The target is a DUF4333 domain-containing protein from Leucobacter chromiiresistens.

Target sequence: MVGCSNSGPTEIKPADLETKVAALLKTEWKPEVTCPDAIKVEEGASTACSFVRNDGEAKDVKFPLDVVIVSVGDDGEPRFDVEIGYPDQG

Starting nanobody, numbered sequentially along the chain: QVQLVESGGGLVQPGGSLRLSCAASGFIFSLAIMNWYRQVPGQGLEWVTSIKSSGSTKYADSVKGRFTVSRDNPKSTVSLQMNSLKPEDTGVYYCMALDTGEYIDYHWGQGTQVTVSS

Co-folded model of the target and the binder:
């Protein structure tokens, strides 16, 4: 029986990225983050995400986020920076 | 404590102009992204335009070339010049601030009615 191959991810998949980005937003409410694409685990990699405030507000506005990996630590852990862009209907 | 107060709405004929103003207080205005939205009858809330702290602007396709947003940071005001108004522009116009100070949040004004009708 051949053993399982172990390989760490060279990218962060959308669902995991959404969780990491949500944790970086300093809000007193819970943001709902959407990241359609994965991001490579390498310095300078970037991807587009968005968030909404999903707590019953009558006005539902989507905010774009530019997510960038600014460094990768010795343990392979990426450090993210996020920038909030124009809140359009993109 | 945060206040956004819109003014300048009214009744205007098609092809006319209006200038909306939004007076802000209770947050660091110069760091905020300022935005205009509208609630058009029969449609949901629609983004109209944004202006970053840098002065960079973006417009919805439906208003490009007709509307101009501006900000006056010393006076903590954002303005919307609306030209060549159409009946489709009728709605309640809201000022919104994306406050990125200590905590990310957004604040809405109470709105000002714009009616374009002959």

All structures and binding effects here are computed predictions, not measurements.

## Y103I

Can a smaller side chain replace the binder's Y103, a CDR3 residue lying against the target's K26, T27 and E28? With Y103I, predicted binding is unchanged, and the starting design remains the current lead. Isoleucine touches only T27, so the ring's wider reach seems dispensable.

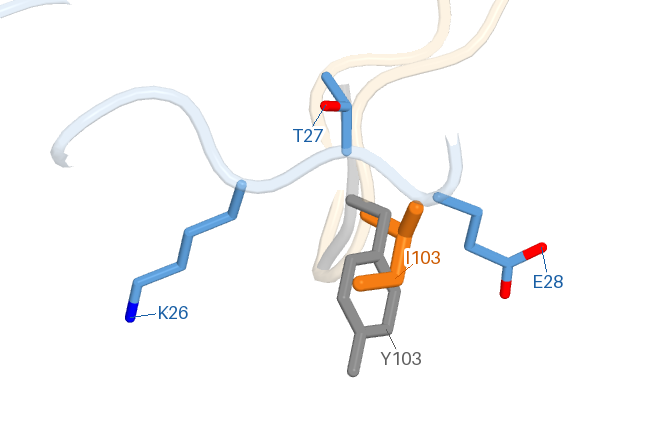
Y103I beside target K26, T27 and E28, with the old side chain gray, the new one orange and target residues blue. These views use one predicted model apiece and draw its polar contacts as dashes; a bond that most other predictions lack is treated as absent in the text.

## K58R

In CDR2, K58 rests on target Y86 and forms a salt bridge with target D88. What does K58R do? Computed binding holds level, so lysine stays. Arginine keeps the Y86 contact without the bridge, suggesting that the charge pair contributes little.

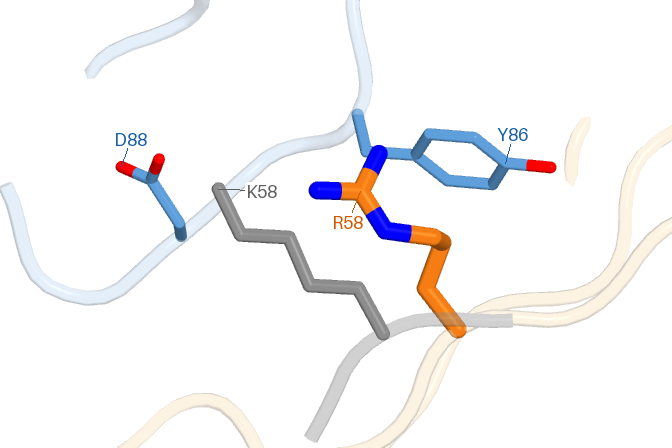
K58R with target Y86 and D88.

## Y106F

Does the hydroxyl matter on CDR3's Y106, which contacts target R53 and F63? Y106F comes out ahead in the prediction and becomes the current lead. Phenylalanine meets target W29, F51, V61 and F63, a hydrophobic cluster that may welcome a nonpolar ring. Binder N35 and I104 lose contact with target P87 and T27, respectively.

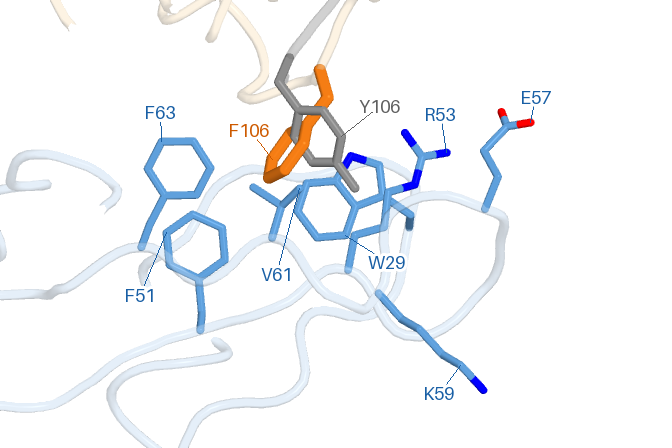
Y106F among target W29, F51, R53, E57, K59, V61 and F63.

## D105Q

Next door, D105 hydrogen-bonds to target W29 and pairs with target R53. Can the neutral amide of D105Q do that job? Predicted affinity decreases, and aspartate is kept. Glutamine only grazes target E28 and W29, so the short, charged side chain probably provides a useful polar anchor.

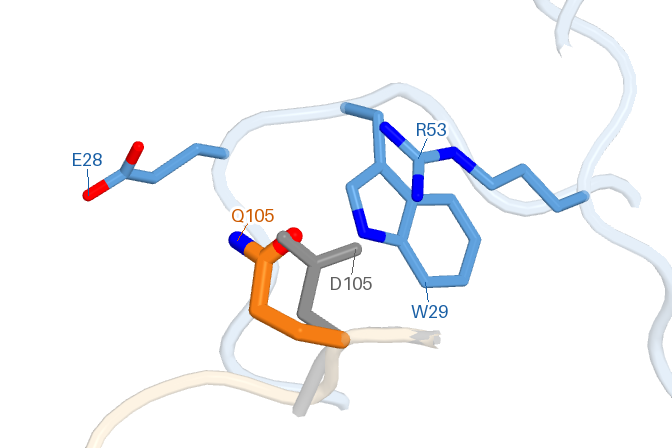
D105Q with target E28, W29 and R53.

## S56R

CDR2's S56 makes a backbone hydrogen bond to target Y86. How does the much longer side chain of S56R fare? Predicted binding is unchanged, and the substitution is not adopted. The bond persists, as a main-chain interaction can, and arginine finds no further partner.

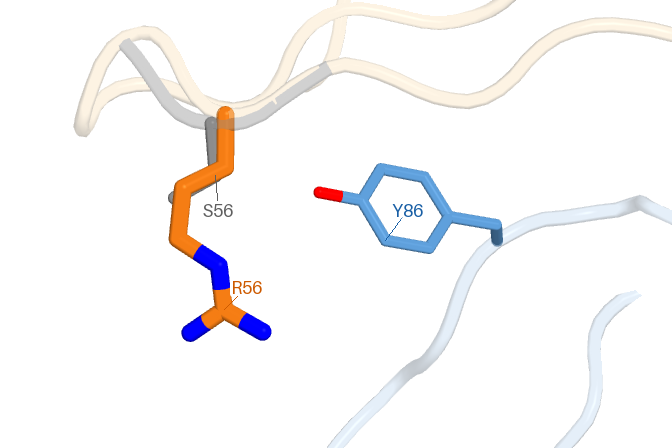
S56R beside target Y86.

## I33F

In CDR1, I33 just brushes target I84 and G85. What happens with the ring of I33F? Computed binding goes up, making this mutant the current lead. Phenylalanine settles against target I84, G85 and Y86, plausibly filling space that isoleucine leaves open. Binder K52 also gains a salt bridge to target E83, and binder I104 regains target T27.

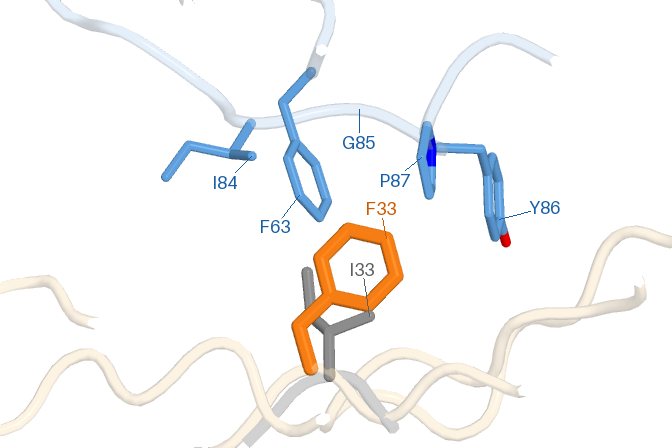
I33F with target F63, I84, G85, Y86 and P87.

## I28T

Also in CDR1, I28 has no lasting contact with the target. Will the more polar I28T register? Predicted affinity stays about the same, and the current lead stands. Threonine finds no partner either, and binder Y37's lost packing against target P87 carries no evident cost.

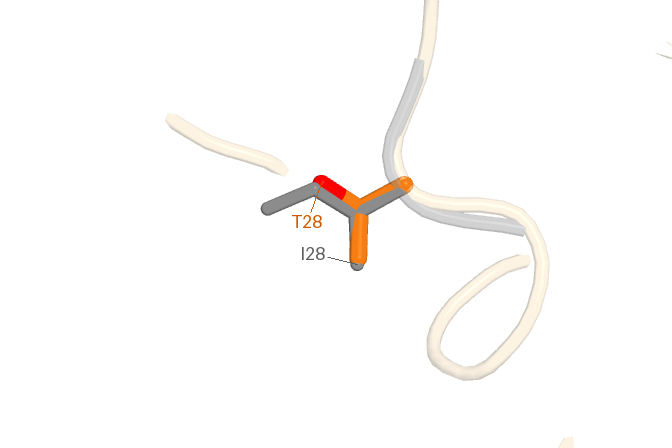
I28T, with no target residue near enough to draw.

## K58R and I104A

What if K58R, at the contact with target Y86, is combined with I104A in CDR3? I104 nestles against target L25 and T27, and makes backbone hydrogen bonds with target K26 and W29. Predicted binding is sharply reduced, and the pair is dropped.

Arginine still touches Y86, while alanine keeps the hydrogen bonds but loses the packing. Since K58R alone was neutral in the starting design, the missing hydrophobic bulk at 104 is the likelier cause.

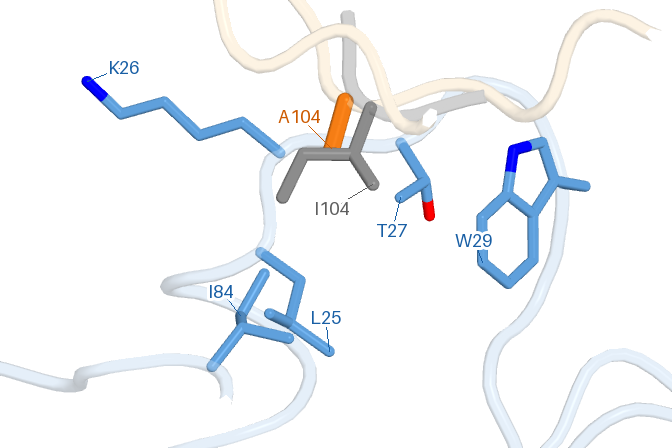
I104A with target L25, K26, T27, W29 and I84.

## S50R and D105V

CDR2's S50 sits against target Y86, and binder D105 holds target W29 and R53. How does the interface respond to S50R with D105V? The mutant comes out far behind in the prediction and is set aside. No reliable bound arrangement emerges, so its contacts cannot be read. Arginine may crowd Y86 and valine cannot form a salt bridge, but their shares of the loss are unknown.

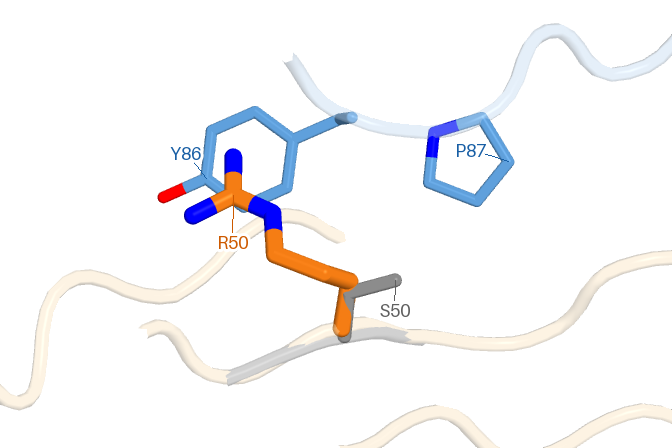
S50R, laid onto the earlier design's pose, with target Y86 and P87.

## F106Y

Binder F106 now touches target W29, F51, R53, V61 and F63. What does restoring the hydroxyl with F106Y do? Computed binding is essentially unchanged, and phenylalanine stays. Tyrosine retains only R53 and F63, while binder Y37 gains a hydrogen bond to the backbone of target P87. Such shifts might compensate; in any case, phenylalanine's earlier advantage appears to depend on the surrounding design.

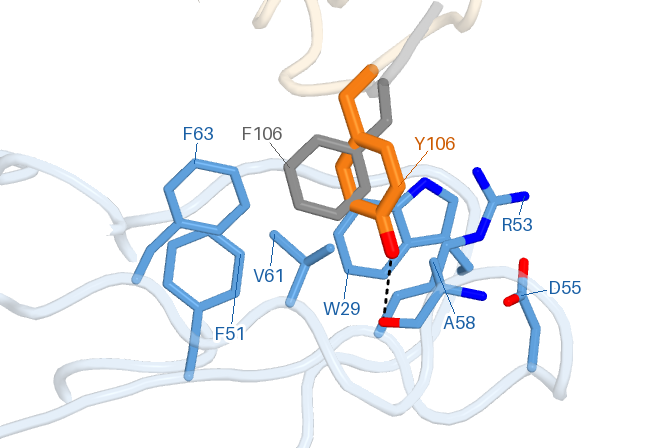
F106Y among target W29, F51, R53, D55, A58, V61 and F63.

## I104L

Does side-chain shape matter where binder I104 meets target L25 and T27? I104L leaves predicted affinity level, so isoleucine remains. Leucine preserves that packing and the backbone bonds, and also reaches target W29, F51 and I84. Either large aliphatic residue seems sufficient, and extra contacts need not bring a gain.

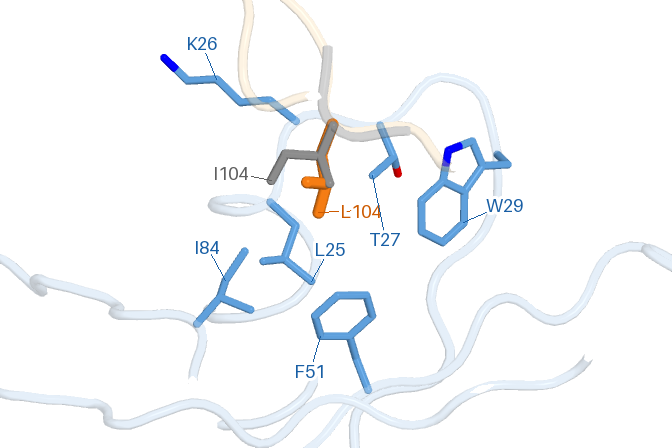
I104L with target L25, K26, T27, W29, F51 and I84.

## F33H and L98M

Binder F33 covers target I84, G85 and Y86, while CDR3's L98 leans on target F63 and I84. What follows from F33H with L98M? Computed binding goes down steeply, and neither is kept.

Methionine retains leucine's partners, but histidine makes no stable contact, and binder Y37, Y94 and F106 each lose some packing. The smaller, polar ring at 33 is the natural suspect, although neither substitution is tested alone.

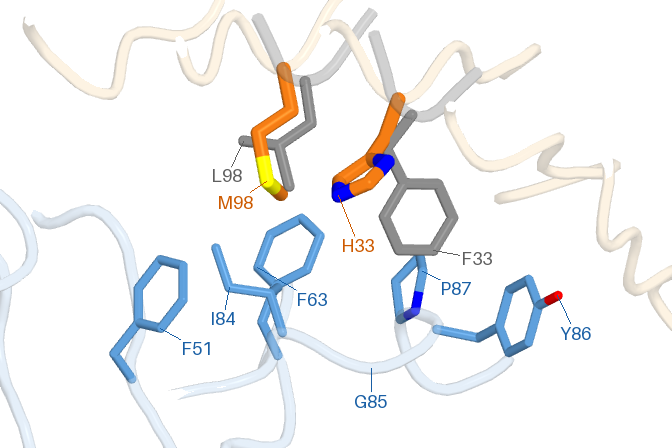
L98M and F33H with target F51, F63, I84, G85, Y86 and P87.

## Y103G

Does binder position 103 need a side chain at all? Y103G removes the ring from target K26, T27 and E28. Predicted binding is reduced, so tyrosine stays. Glycine scarcely reaches target L25 and K26, and neighbouring binder I104 loses its backbone bond to K26 and its packing on T27. Since isoleucine was tolerated, some side chain is probably needed to steady this stretch of CDR3.

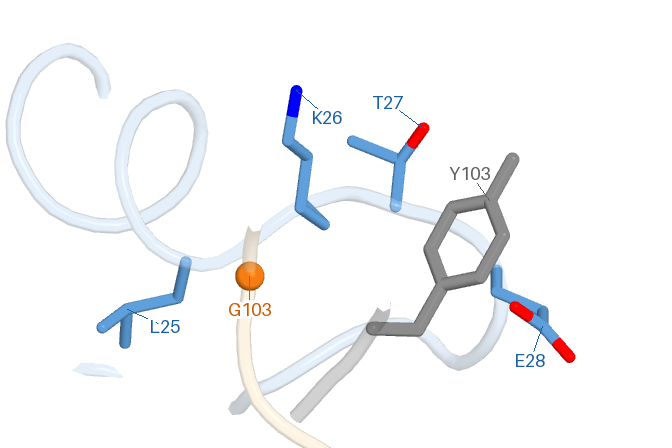
Y103G with target L25, K26, T27 and E28.

## T57F and T100L

CDR2's T57 makes a backbone hydrogen bond to target Y86, and CDR3's T100 has no regular partner. What do the more hydrophobic T57F and T100L bring? Predicted affinity increases, and both enter the current lead. Phenylalanine keeps the backbone bond, and leucine only skims target I84. These contacts do not explain the gain, and neither substitution can be credited separately.

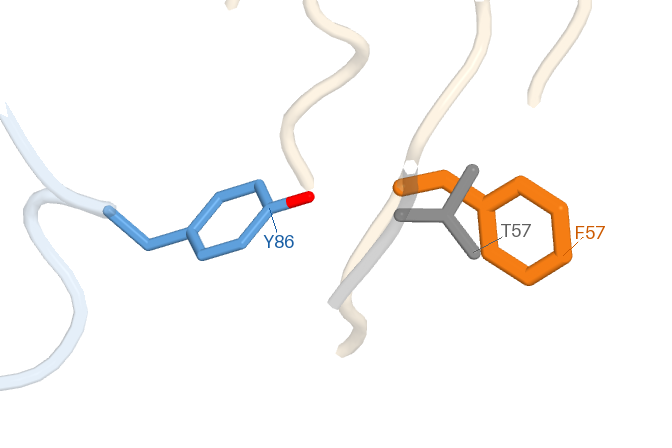
T57F beside target Y86.

## F106D

Binder F106 touches target R53 as well as W29, F51, V61 and F63. Is a negative charge, through F106D, a fair trade for the ring? It comes out behind in the prediction and is not retained. Aspartate does form a salt bridge with R53, but gives up the hydrophobic cluster, and binder F33 loses target F63 and P87. An aromatic ring apparently offers more than the charge pair.

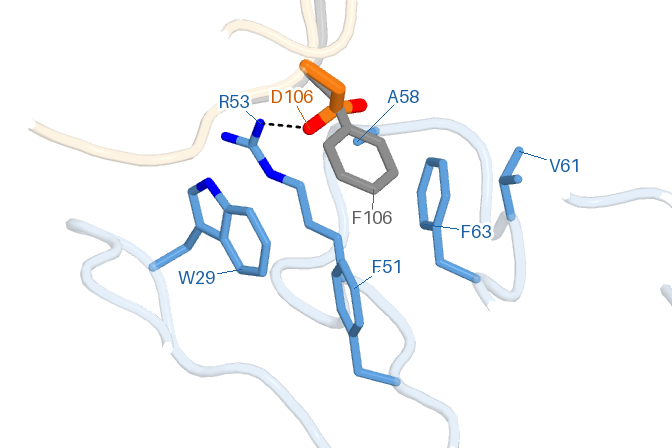
F106D among target W29, F51, R53, A58, V61 and F63.

## K58H

In the current lead, binder K58 lies on target Y86 and pairs with target D88. Can K58H stand in? Predicted binding is unchanged, and lysine remains. Like arginine, histidine keeps Y86 without the salt bridge, again implying that the bridge is optional.

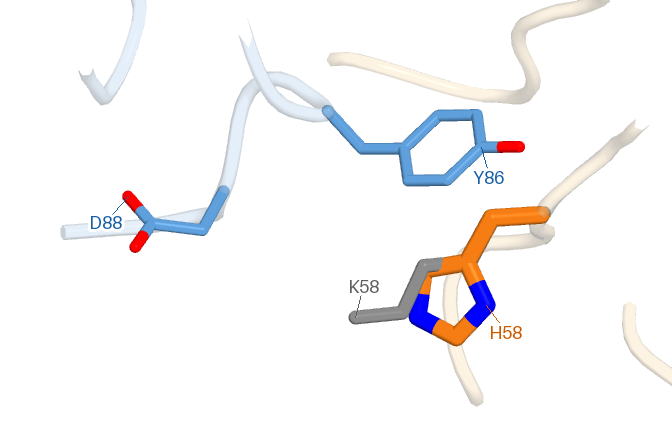
K58H with target Y86 and D88.

## K58F

And what about a nonpolar ring, K58F, in place of that same lysine between target Y86 and D88? Computed binding goes down, so the current lead holds. Phenylalanine touches Y86, as binder W47 now does, but binder S50 and K52 lose their hold on it. The missing bridge alone cannot explain this, given arginine and histidine; more likely, the ring disturbs how CDR2 cradles Y86.

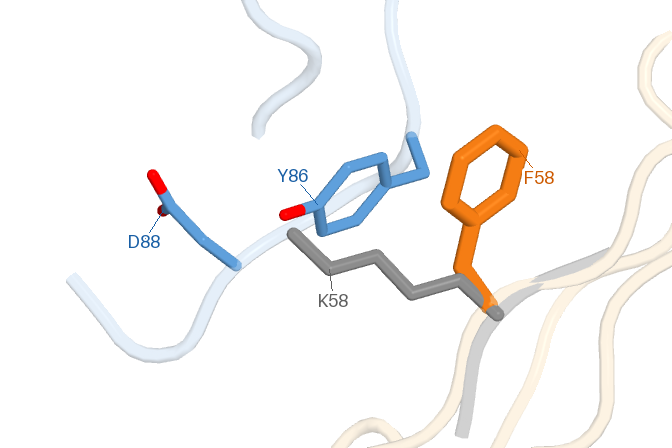
K58F with target Y86 and D88.

## What this target wants

The best design overall carries I33F, T57F, T100L and Y106F. Its predicted binding is greatly improved over the start, with moderate confidence in the modelled interface.

Final sequence: QVQLVESGGGLVQPGGSLRLSCAASGFIFSLAFMNWYRQVPGQGLEWVTSIKSSGSFKYADSVKGRFTVSRDNPKSTVSLQMNSLKPEDTGVYYCMALDLGEYIDFHWGQGTQVTVSS

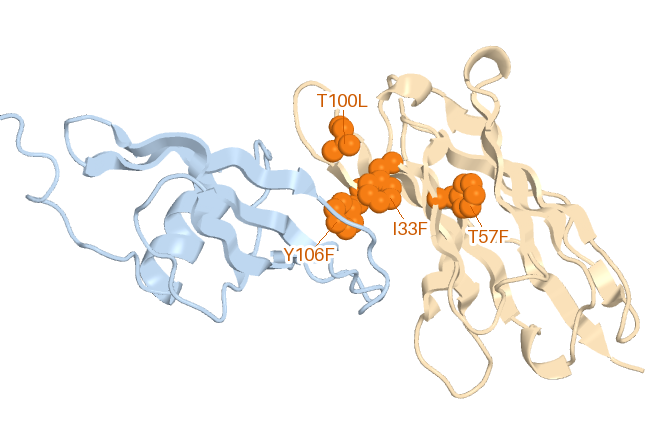
The final complex, with the target pale blue, the binder pale orange and side chains that differ from the start as orange spheres.

The predictions favor phenylalanine at binder position 33, over target F63 and I84 to P87, and an aromatic ring at 106, with phenylalanine reaching the cluster of target W29, F51, V61 and F63. They favor isoleucine or leucine at 104 against target L25 and T27, aspartate at 105 for target W29 and R53, and a substantial side chain at 103.

Around target Y86, binder position 58 accepts lysine, arginine or histidine, and 56 and 57 bond through the backbone. F57 and L100 are supported only as a pair. Binder framework residues Y37, L45, Y94 and W108 complete the contact at target K59 and V61, though none is varied.

The predictions disfavor glycine at 103, glutamine at 105, aspartate at 106 and phenylalanine at 58. The largest computed losses come from pairs, so I104A, F33H with L98M, and S50R with D105V are best avoided, even though the blame within each pair remains uncertain.